# Designing a minibinder against a Bacillus zinc ribbon protein

The target is a TFIIB-type zinc ribbon-containing protein from Bacillus.

Target sequence: MKTCPYCGSRVENIDHSRYHCEFCSMHIPSDLVKEDCVRISVIYRESALKKDLEKTTPELMLFPTVDLLFLLKEARTVRSDTTDEIRKLKKKNQNTKSAYFKENYDALNKEYTFVTKKMYVIENILKTRLGYIPPRLDKNFFDKYLKNVKNKTKNFEKMIDFSRYKEQNINT

Starting binder: MKILFEYEKYGAIIFEDDEGKRYLSTLTPNGQRWSMEIAPEWLSEIDLDDDEKNEKFVDEMMEVQ

Predicted structure:
């Protein structure tokens, strides 16, 4: 039985080189497809690697859904931390025309812009796969999500409905 | 849906839905069609009369570093 390397759900052959996982809403290369619900270890990672925020959009498009969820949590944290640093910089420095303030503000703004774009990309990849963008990525969300990955049946229908709608509207 | 701009790189298109919202749509490396709404703060980075500006926008969104 051919199964998804990330969630363990049954996959359907599309063509000679690809399968489709309905649960993850992803095309899977034939050489990554597993059998009998065997999964690769990446699905058990419980946190994002911060440097994965530096991956390009095409590279992120190949990430398993669970890894993107952890990465989105990291991106949201980095953006929040960057926003807080900008506030601290403004509070400590009344002369906003100084070279010191300008240099540090520009660096923080660049980081904010970078992570905001990454966050937006990741959110939209997830929206395509899940049908929504999770508003909170706390422990309760991940506990529930990972339980559903192990069970597989509870999330299947929601992903199918949104993905099919978006594909129909885009692929004309 | 109205296609506004096409760019062979990434299989990219910019299109407008019936509500006037604009989207960037590309192919994933393994052949899935993907789309995202262009955020309001980035609409000024596209100009339907300026192909180079639109290509730069697509390149920036796909290669963010």
């Amino acid at each position: 039985m051919k199964t998804c390397p990330y969630c363990g759900s049954r996959v359907e052959n599309i063509d000679h080189s690809r399968y489709h996982c309905e649960f993850c809403s992803m095309h899977i290369p034939s050489d990554l497809v597993k059998e009998d619900c065997v999964r690769i270890s990446v699905i058990y990672r419980e946190s994002a690697l911060k440097k994965d925020l530096e991956k390009t959009t095409p590279e992120l498009m190949l990430f398993p859904t669970v890894d993107l969820l952890f990465l989105l949590k990291e991106a949201r944290t980095v953006r929040s931390d960057t926003t807080d640093e900008i506030r601290k910089l403004k509070k400590k420095n009344q002369n906003t025309k100084s070279a010191y303030f300008k240099e540090n503000y520009d660096a923080l703004n660049k980081e904010y812009t970078f992570v905001t774009k990454k966050m937006y990309v990741i959110e939209n990849i997830l929206k395509t796969r899940l049908g929504y963008i999770p508003p909170r990525l706390d422990k309760n969300f991940f506990d529930k999500y990972l339980k559903n990955v192990k069970n597989k049946t509870k999330n299947f229908e929601k992903m199918i409905d949104f993905s099919r709608y978006k594909e129909q509207n885009i692929n004309t | 849906m109205k296609i506004l701009f096409e760019y062979e790189k990434y299989g990219a298109i910019i299109f407008e839905d019936d509500e006037g919202k604009r989207y960037l749509s590309t192919l994933t490396p393994n052949g899935q069609r993907w789309s995202m709404e262009i955020a309001p703060e980035w609409l000024s980075e596209i100009d339907l009369d300026d192909d180079e500006k639109n290509e730069k926008f697509v390149d920036e969104m796909m290669e963010v570093q």

Every structure and binding effect described here is predicted by computation, not measured.

## The binder's fourth strand and first helix

The first design makes the substitutions Gln32Asn and Trp42Phe, and computed binding goes down. Binder Gln32 hydrogen-bonds to the backbone of target Ser25 and His27, whereas the shorter Asn only grazes His27. Phe42 keeps the tryptophan's contacts with target Lys117 and Tyr120. Either change could be responsible. The starting binder remains the parent, the best design so far, on which the next is built.

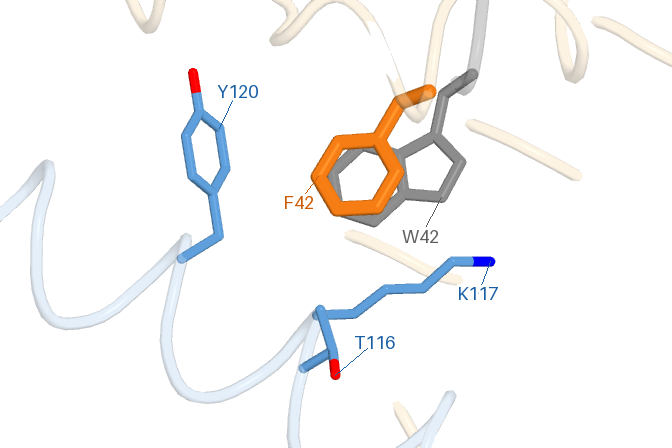
Trp42Phe beside target Thr116, Lys117 and Tyr120, with the old side chain gray, the new one orange and target residues blue. Only one of the repeated predictions is pictured each time, with dashes for its possible hydrogen bonds; the text goes by what most predictions agree on, which may be fewer bonds.

Pairing Trp34Phe with Trp42Phe makes predicted binding far weaker. In the parent, Trp34 reaches from the fourth strand to target Thr57, Met61 and Ile125. A smaller ring may cover this largely hydrophobic patch poorly, but the variant has no reliable bound model in which to check.

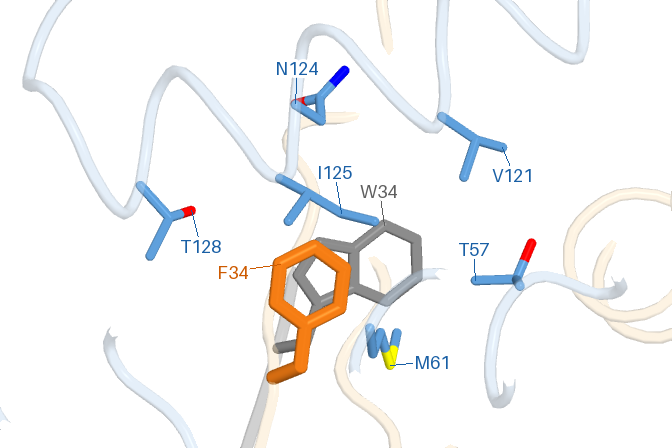
Trp34Phe amid target residues including Thr57, Met61 and Ile125.

## The binder's helices, tail and neighboring strands

With Gln32Tyr and Met61Phe, the design outperforms the parent in silico. Binder residue 61, in the second helix, keeps its backbone hydrogen bond to target Thr57, and its new ring lies against Lys117. Meanwhile binder Tyr32 and Asn30 give up the hydrogen bonds around target His27, suggesting that these are dispensable. Both substitutions are carried forward.

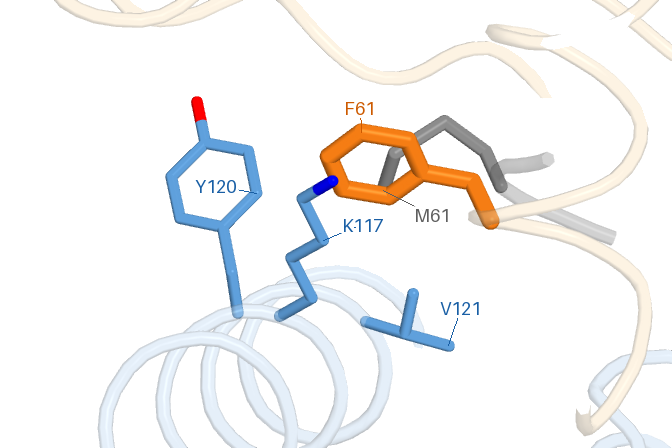
Binder Met61Phe beside target Lys117, Tyr120 and Val121.

Tyr23Ile and Val64Tyr together send computed binding sharply down. Binder Tyr23, in the third strand, has no lasting contact with the target, while Val64 in the tail rests against target Glu54. The variant cannot be placed reliably; a disturbed fold or a crowded tail could be the cause.

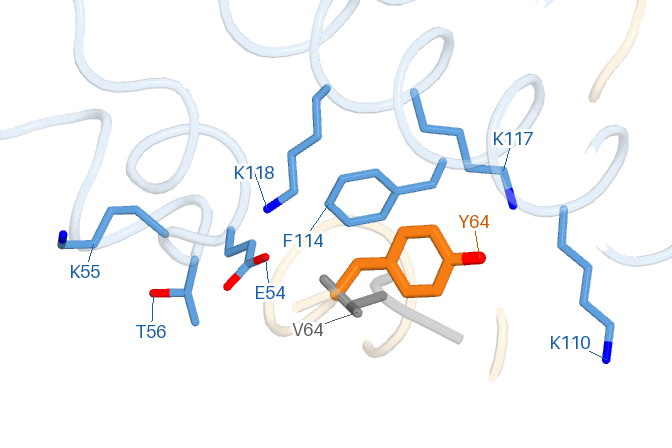
Val64Tyr with nearby target residues, including Glu54, Phe114 and Lys118.

The design carrying Glu45Leu and Phe61Tyr underperforms badly in silico. Leucine cannot form the salt bridge that joins Glu45, in the binder's first helix, to target Lys117. Tyr61 adds a hydroxyl to the ring lying against that same lysine. With no dependable model of the complex, the two effects cannot be separated.

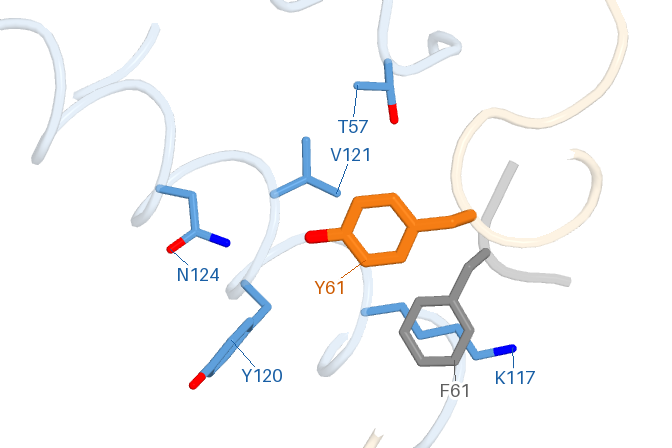
Phe61Tyr with target Thr57, Lys117, Tyr120, Val121 and Asn124.

For Arg33Pro with Trp34Phe, predicted binding is much weaker. The parent's Arg33 backbone hydrogen-bonds to target Asn171, and Trp34 contacts target Met61, Asn124 and Ile125. Proline lacks a backbone NH and may distort the strand, while Phe offers less surface than Trp. How the variant would sit is uncertain.

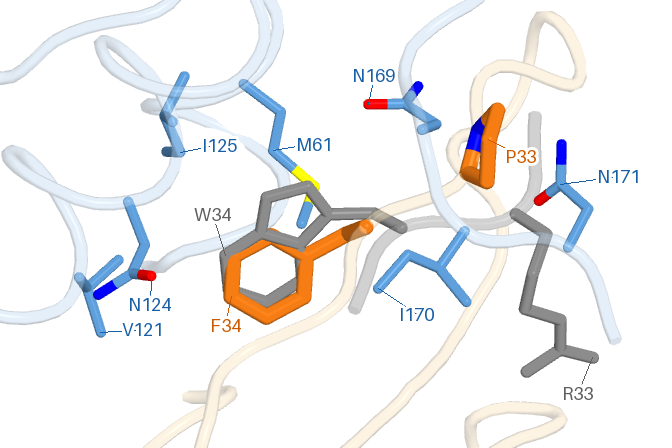
Arg33Pro and Trp34Phe laid onto the parent's pose, near target Met61, Asn124, Ile125 and Asn171.

Combining Arg33Met with Phe61Tyr lowers computed binding steeply. Again no trustworthy complex emerges. Methionine could in principle keep the backbone bond to target Asn171, so suspicion falls on binder Tyr61, although losing the arginine may also matter.

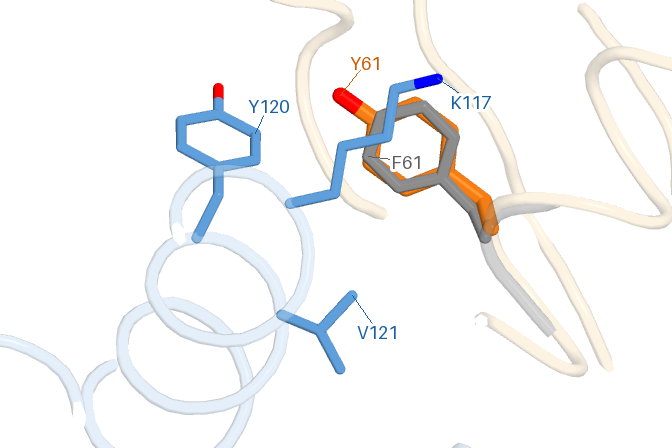
Phe61Tyr laid onto the parent's pose, beside target Lys117, Tyr120 and Val121.

## The binder's loops and the central hydrophobic surface

When Tyr10Phe accompanies Glu63Gly, computed binding goes up. Binder Phe10 retains the loop's contact with target Pro58 and adds Thr56. In the tail, Glu63 only brushes target Thr56, whereas Gly63 makes a backbone hydrogen bond to Lys118, perhaps because glycine lets the chain turn more freely. Binder Trp34 also gains a hydrogen bond to target Thr128. This design becomes the parent.

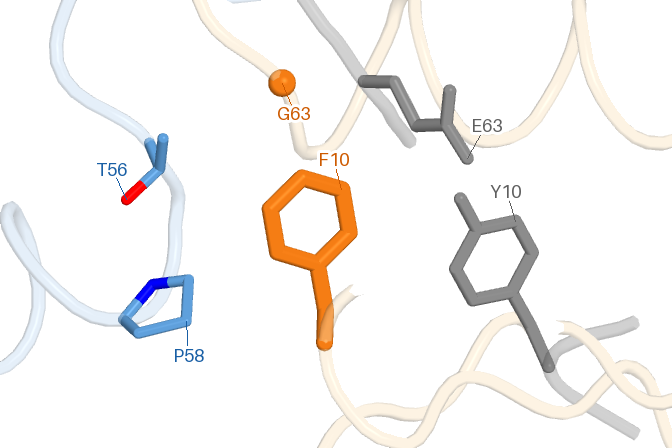
Tyr10Phe and Glu63Gly with target Thr56 and Pro58.

Tyr32Phe with Gln65Asn leaves predicted binding about the same. Unlike the tyrosine, binder Phe32 settles against target Arg18 and His27, while residue 65 still only skims target Glu54. Extra contact near His27 seems to be worth little, and the parent is kept.

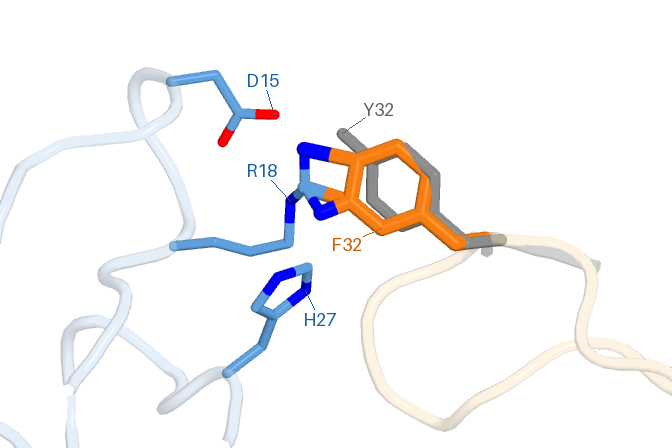
Tyr32Phe beside target Asp15, Arg18 and His27.

A design with Phe10Met and Phe61Val roughly matches the parent in silico and is not adopted. Met10 preserves the contacts with target Thr56 and Pro58. Val61 still meets target Lys117 but loses Tyr120, Val121 and the backbone bond to Thr57. Neither position appears to require an aromatic ring.

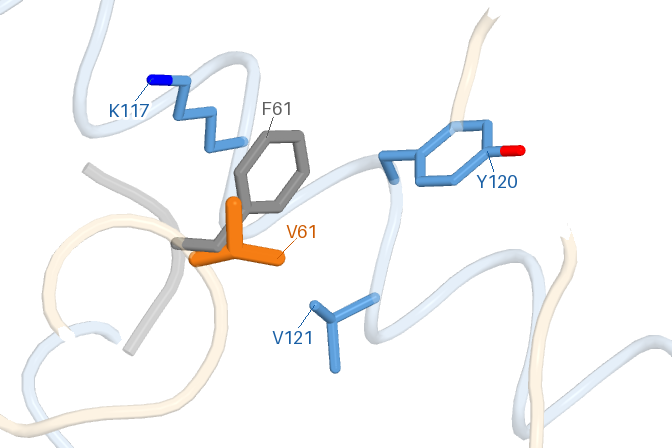
Phe61Val beside target Lys117, Tyr120 and Val121.

After Asn30Leu and Phe61Leu, computed binding is essentially unchanged. Binder Leu30 trades faint contacts with target Arg18 and His27 for packing against target Pro29 and Leu62. Binder Leu61 holds on to target Thr57 and Lys117 but not Tyr120 or Val121, and Gly63 loses its bond to target Lys118. Gains and losses may cancel, and the parent stays.

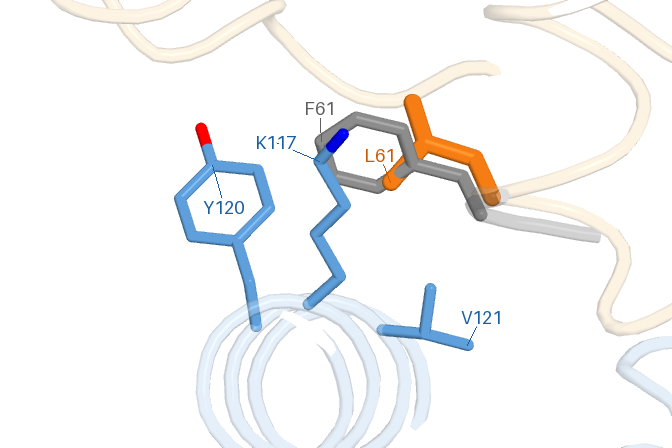
Phe61Leu with target Lys117, Tyr120 and Val121.

Trp34Glu plus Ile38Trp gives far weaker predicted binding. The parent's Trp34 spans target Thr57, Met61, Asn124, Ile125 and Thr128, whereas Glu34 hardly reaches target His27 and Met61. A charged group probably suits this patch poorly, and residue 38 makes only glancing contact before and after. The binder shifts, and its Met36 comes away from target Tyr120 and Val121.

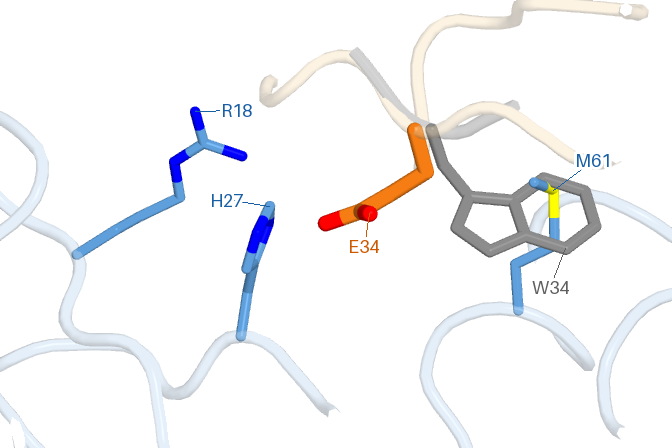
Trp34Glu near target Arg18, His27 and Met61, with the parent laid onto the new pose.

## Along the target's Glu54 to Leu62 segment

With Met62Ala and Gln65Tyr, computed binding falls a long way. Binder Ala62 keeps the backbone hydrogen bond to target Thr57 but loses methionine's packing against it. Tyr65 lacks even glutamine's light touch on target Glu54 and Phe114. Side-chain bulk at 62 may matter, though this pair does not isolate it.

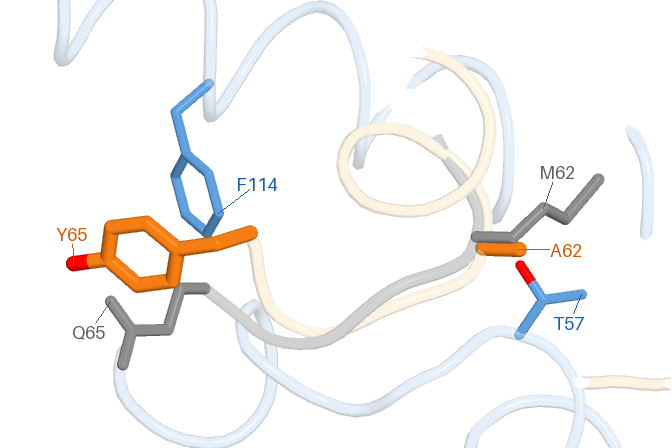
Met62Ala and Gln65Tyr with target Thr57 and Phe114.

Met62Phe and Val64Arg together make predicted binding stronger. Binder Phe62 maintains both the backbone bond and the packing at target Thr57. Where Val64 sits only loosely against the target, Arg64 lies along Thr56 and forms a salt bridge with Glu59. Binder Gln65 also gains a backbone hydrogen bond to target Glu54. A better anchored tail plausibly explains the gain, and both substitutions enter the parent.

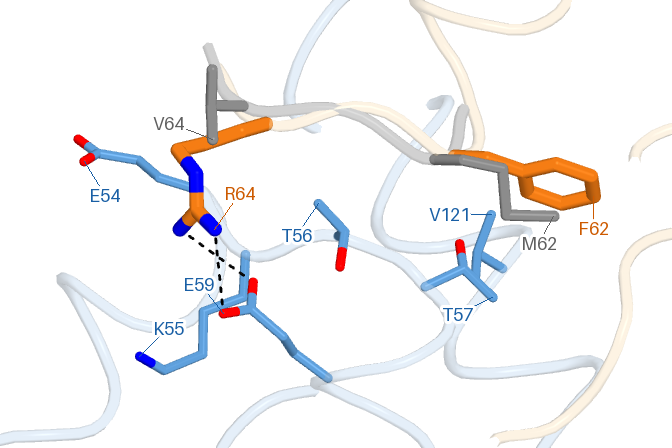
Met62Phe and Val64Arg among target residues including Glu54, Thr56, Thr57 and Glu59.

The binder substitutions Pro29Phe and Asn30His make no clear difference to computed binding. Phe29 keeps proline's contacts with target Pro58 and Leu62 but exchanges Met61 for Glu59. Residue 30, previously free of steady contact, just grazes target Leu62. The binder shifts without evident benefit, so the parent is retained.

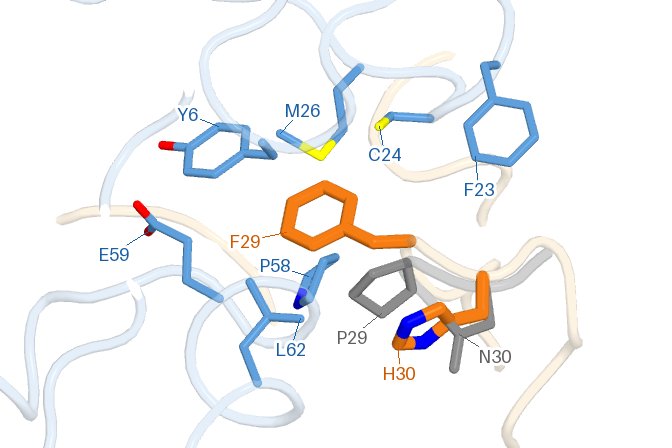
Pro29Phe and Asn30His near target Pro58, Glu59 and Leu62, with the parent laid onto the new pose.

Given Glu45Ser and Gly63Ala, the binder underperforms by a wide margin in silico. Serine cannot replace the salt bridge to target Lys117, and alanine may hinder the backbone shape that lets Gly63 bond to target Lys118. Both ideas rest on the parent's structure, since the variant finds no convincing placement.

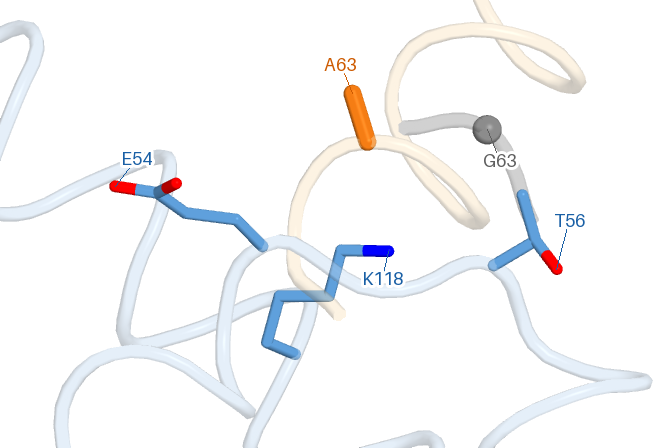
Gly63Ala laid onto the parent's pose, with target Glu54, Thr56 and Lys118.

Phe61Tyr with Phe62Leu greatly weakens predicted binding. Binder Leu62 engages target Thr57 much as Phe does, while Tyr61 loses target Tyr120, Val121 and a backbone bond to Lys118. Val and Leu at 61 lose the same packing without a net penalty, so the difficulty may lie in accommodating a polar hydroxyl on a large ring.

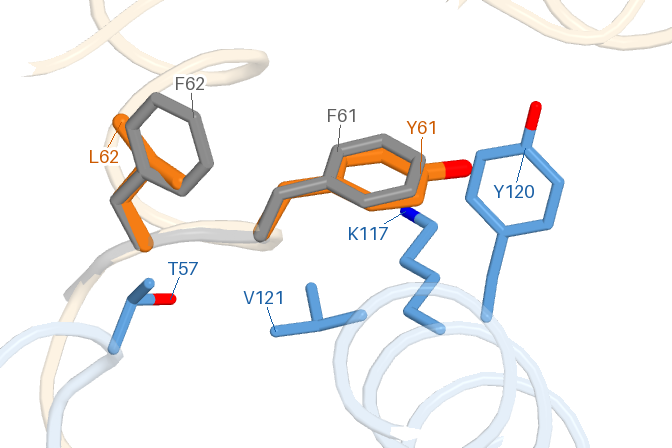
Phe61Tyr and Phe62Leu near target Thr57, Lys117, Tyr120 and Val121, with the parent laid onto the new pose.

## The whole interface

The best design carries Tyr10Phe, Gln32Tyr, Met61Phe, Met62Phe, Glu63Gly and Val64Arg. Its predicted binding is far stronger than the starting binder's, and its interface is modelled with confidence.

Final sequence: MKILFEYEKFGAIIFEDDEGKRYLSTLTPNGYRWSMEIAPEWLSEIDLDDDEKNEKFVDEFFGRQ

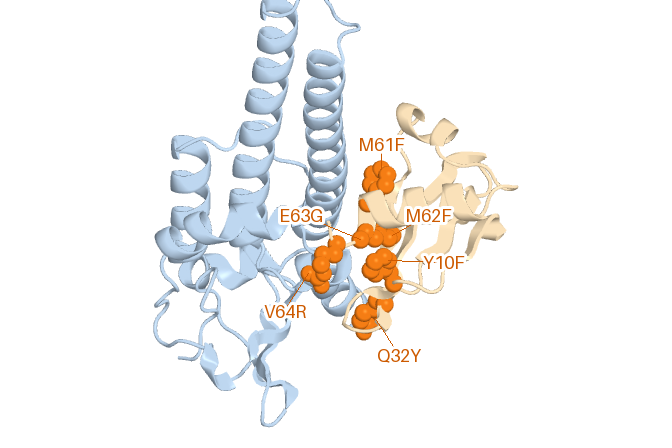
The final complex, with the target pale blue, the binder pale orange and side chains that differ from the start as orange spheres.

The predictions favor hydrophobic cover for the target's helical surface, although substitutions tested in pairs leave each position's role an inference. Binder Trp34 lies over target Met61 and Ile125 and bonds to Thr128, while Met36 and Trp42 flank target Tyr120. Binder position 61 suits a nonpolar side chain, with Phe, Leu and Val performing comparably. Position 62 suits a large one, Phe or Met, against target Thr57, and the same two residues serve at position 10 against target Pro58.

Around this center, the predictions favor complementary charges: binder Glu45 and Glu60 for target Lys117, and binder Arg64 for target Glu59. They also favor a tail containing Gly63, with backbone bonds to target Lys118 and Glu54. Binder positions 29, 30 and 32 appear more forgiving.

The changes to avoid are those that recur in designs with weaker predicted binding: replacing binder Trp34 or Glu45, placing Tyr at 61 and, less clearly, replacing Arg33 or Trp42. Ala at 62 or 63 and Tyr at 64 or 65 also warrant caution, each on the evidence of a single design.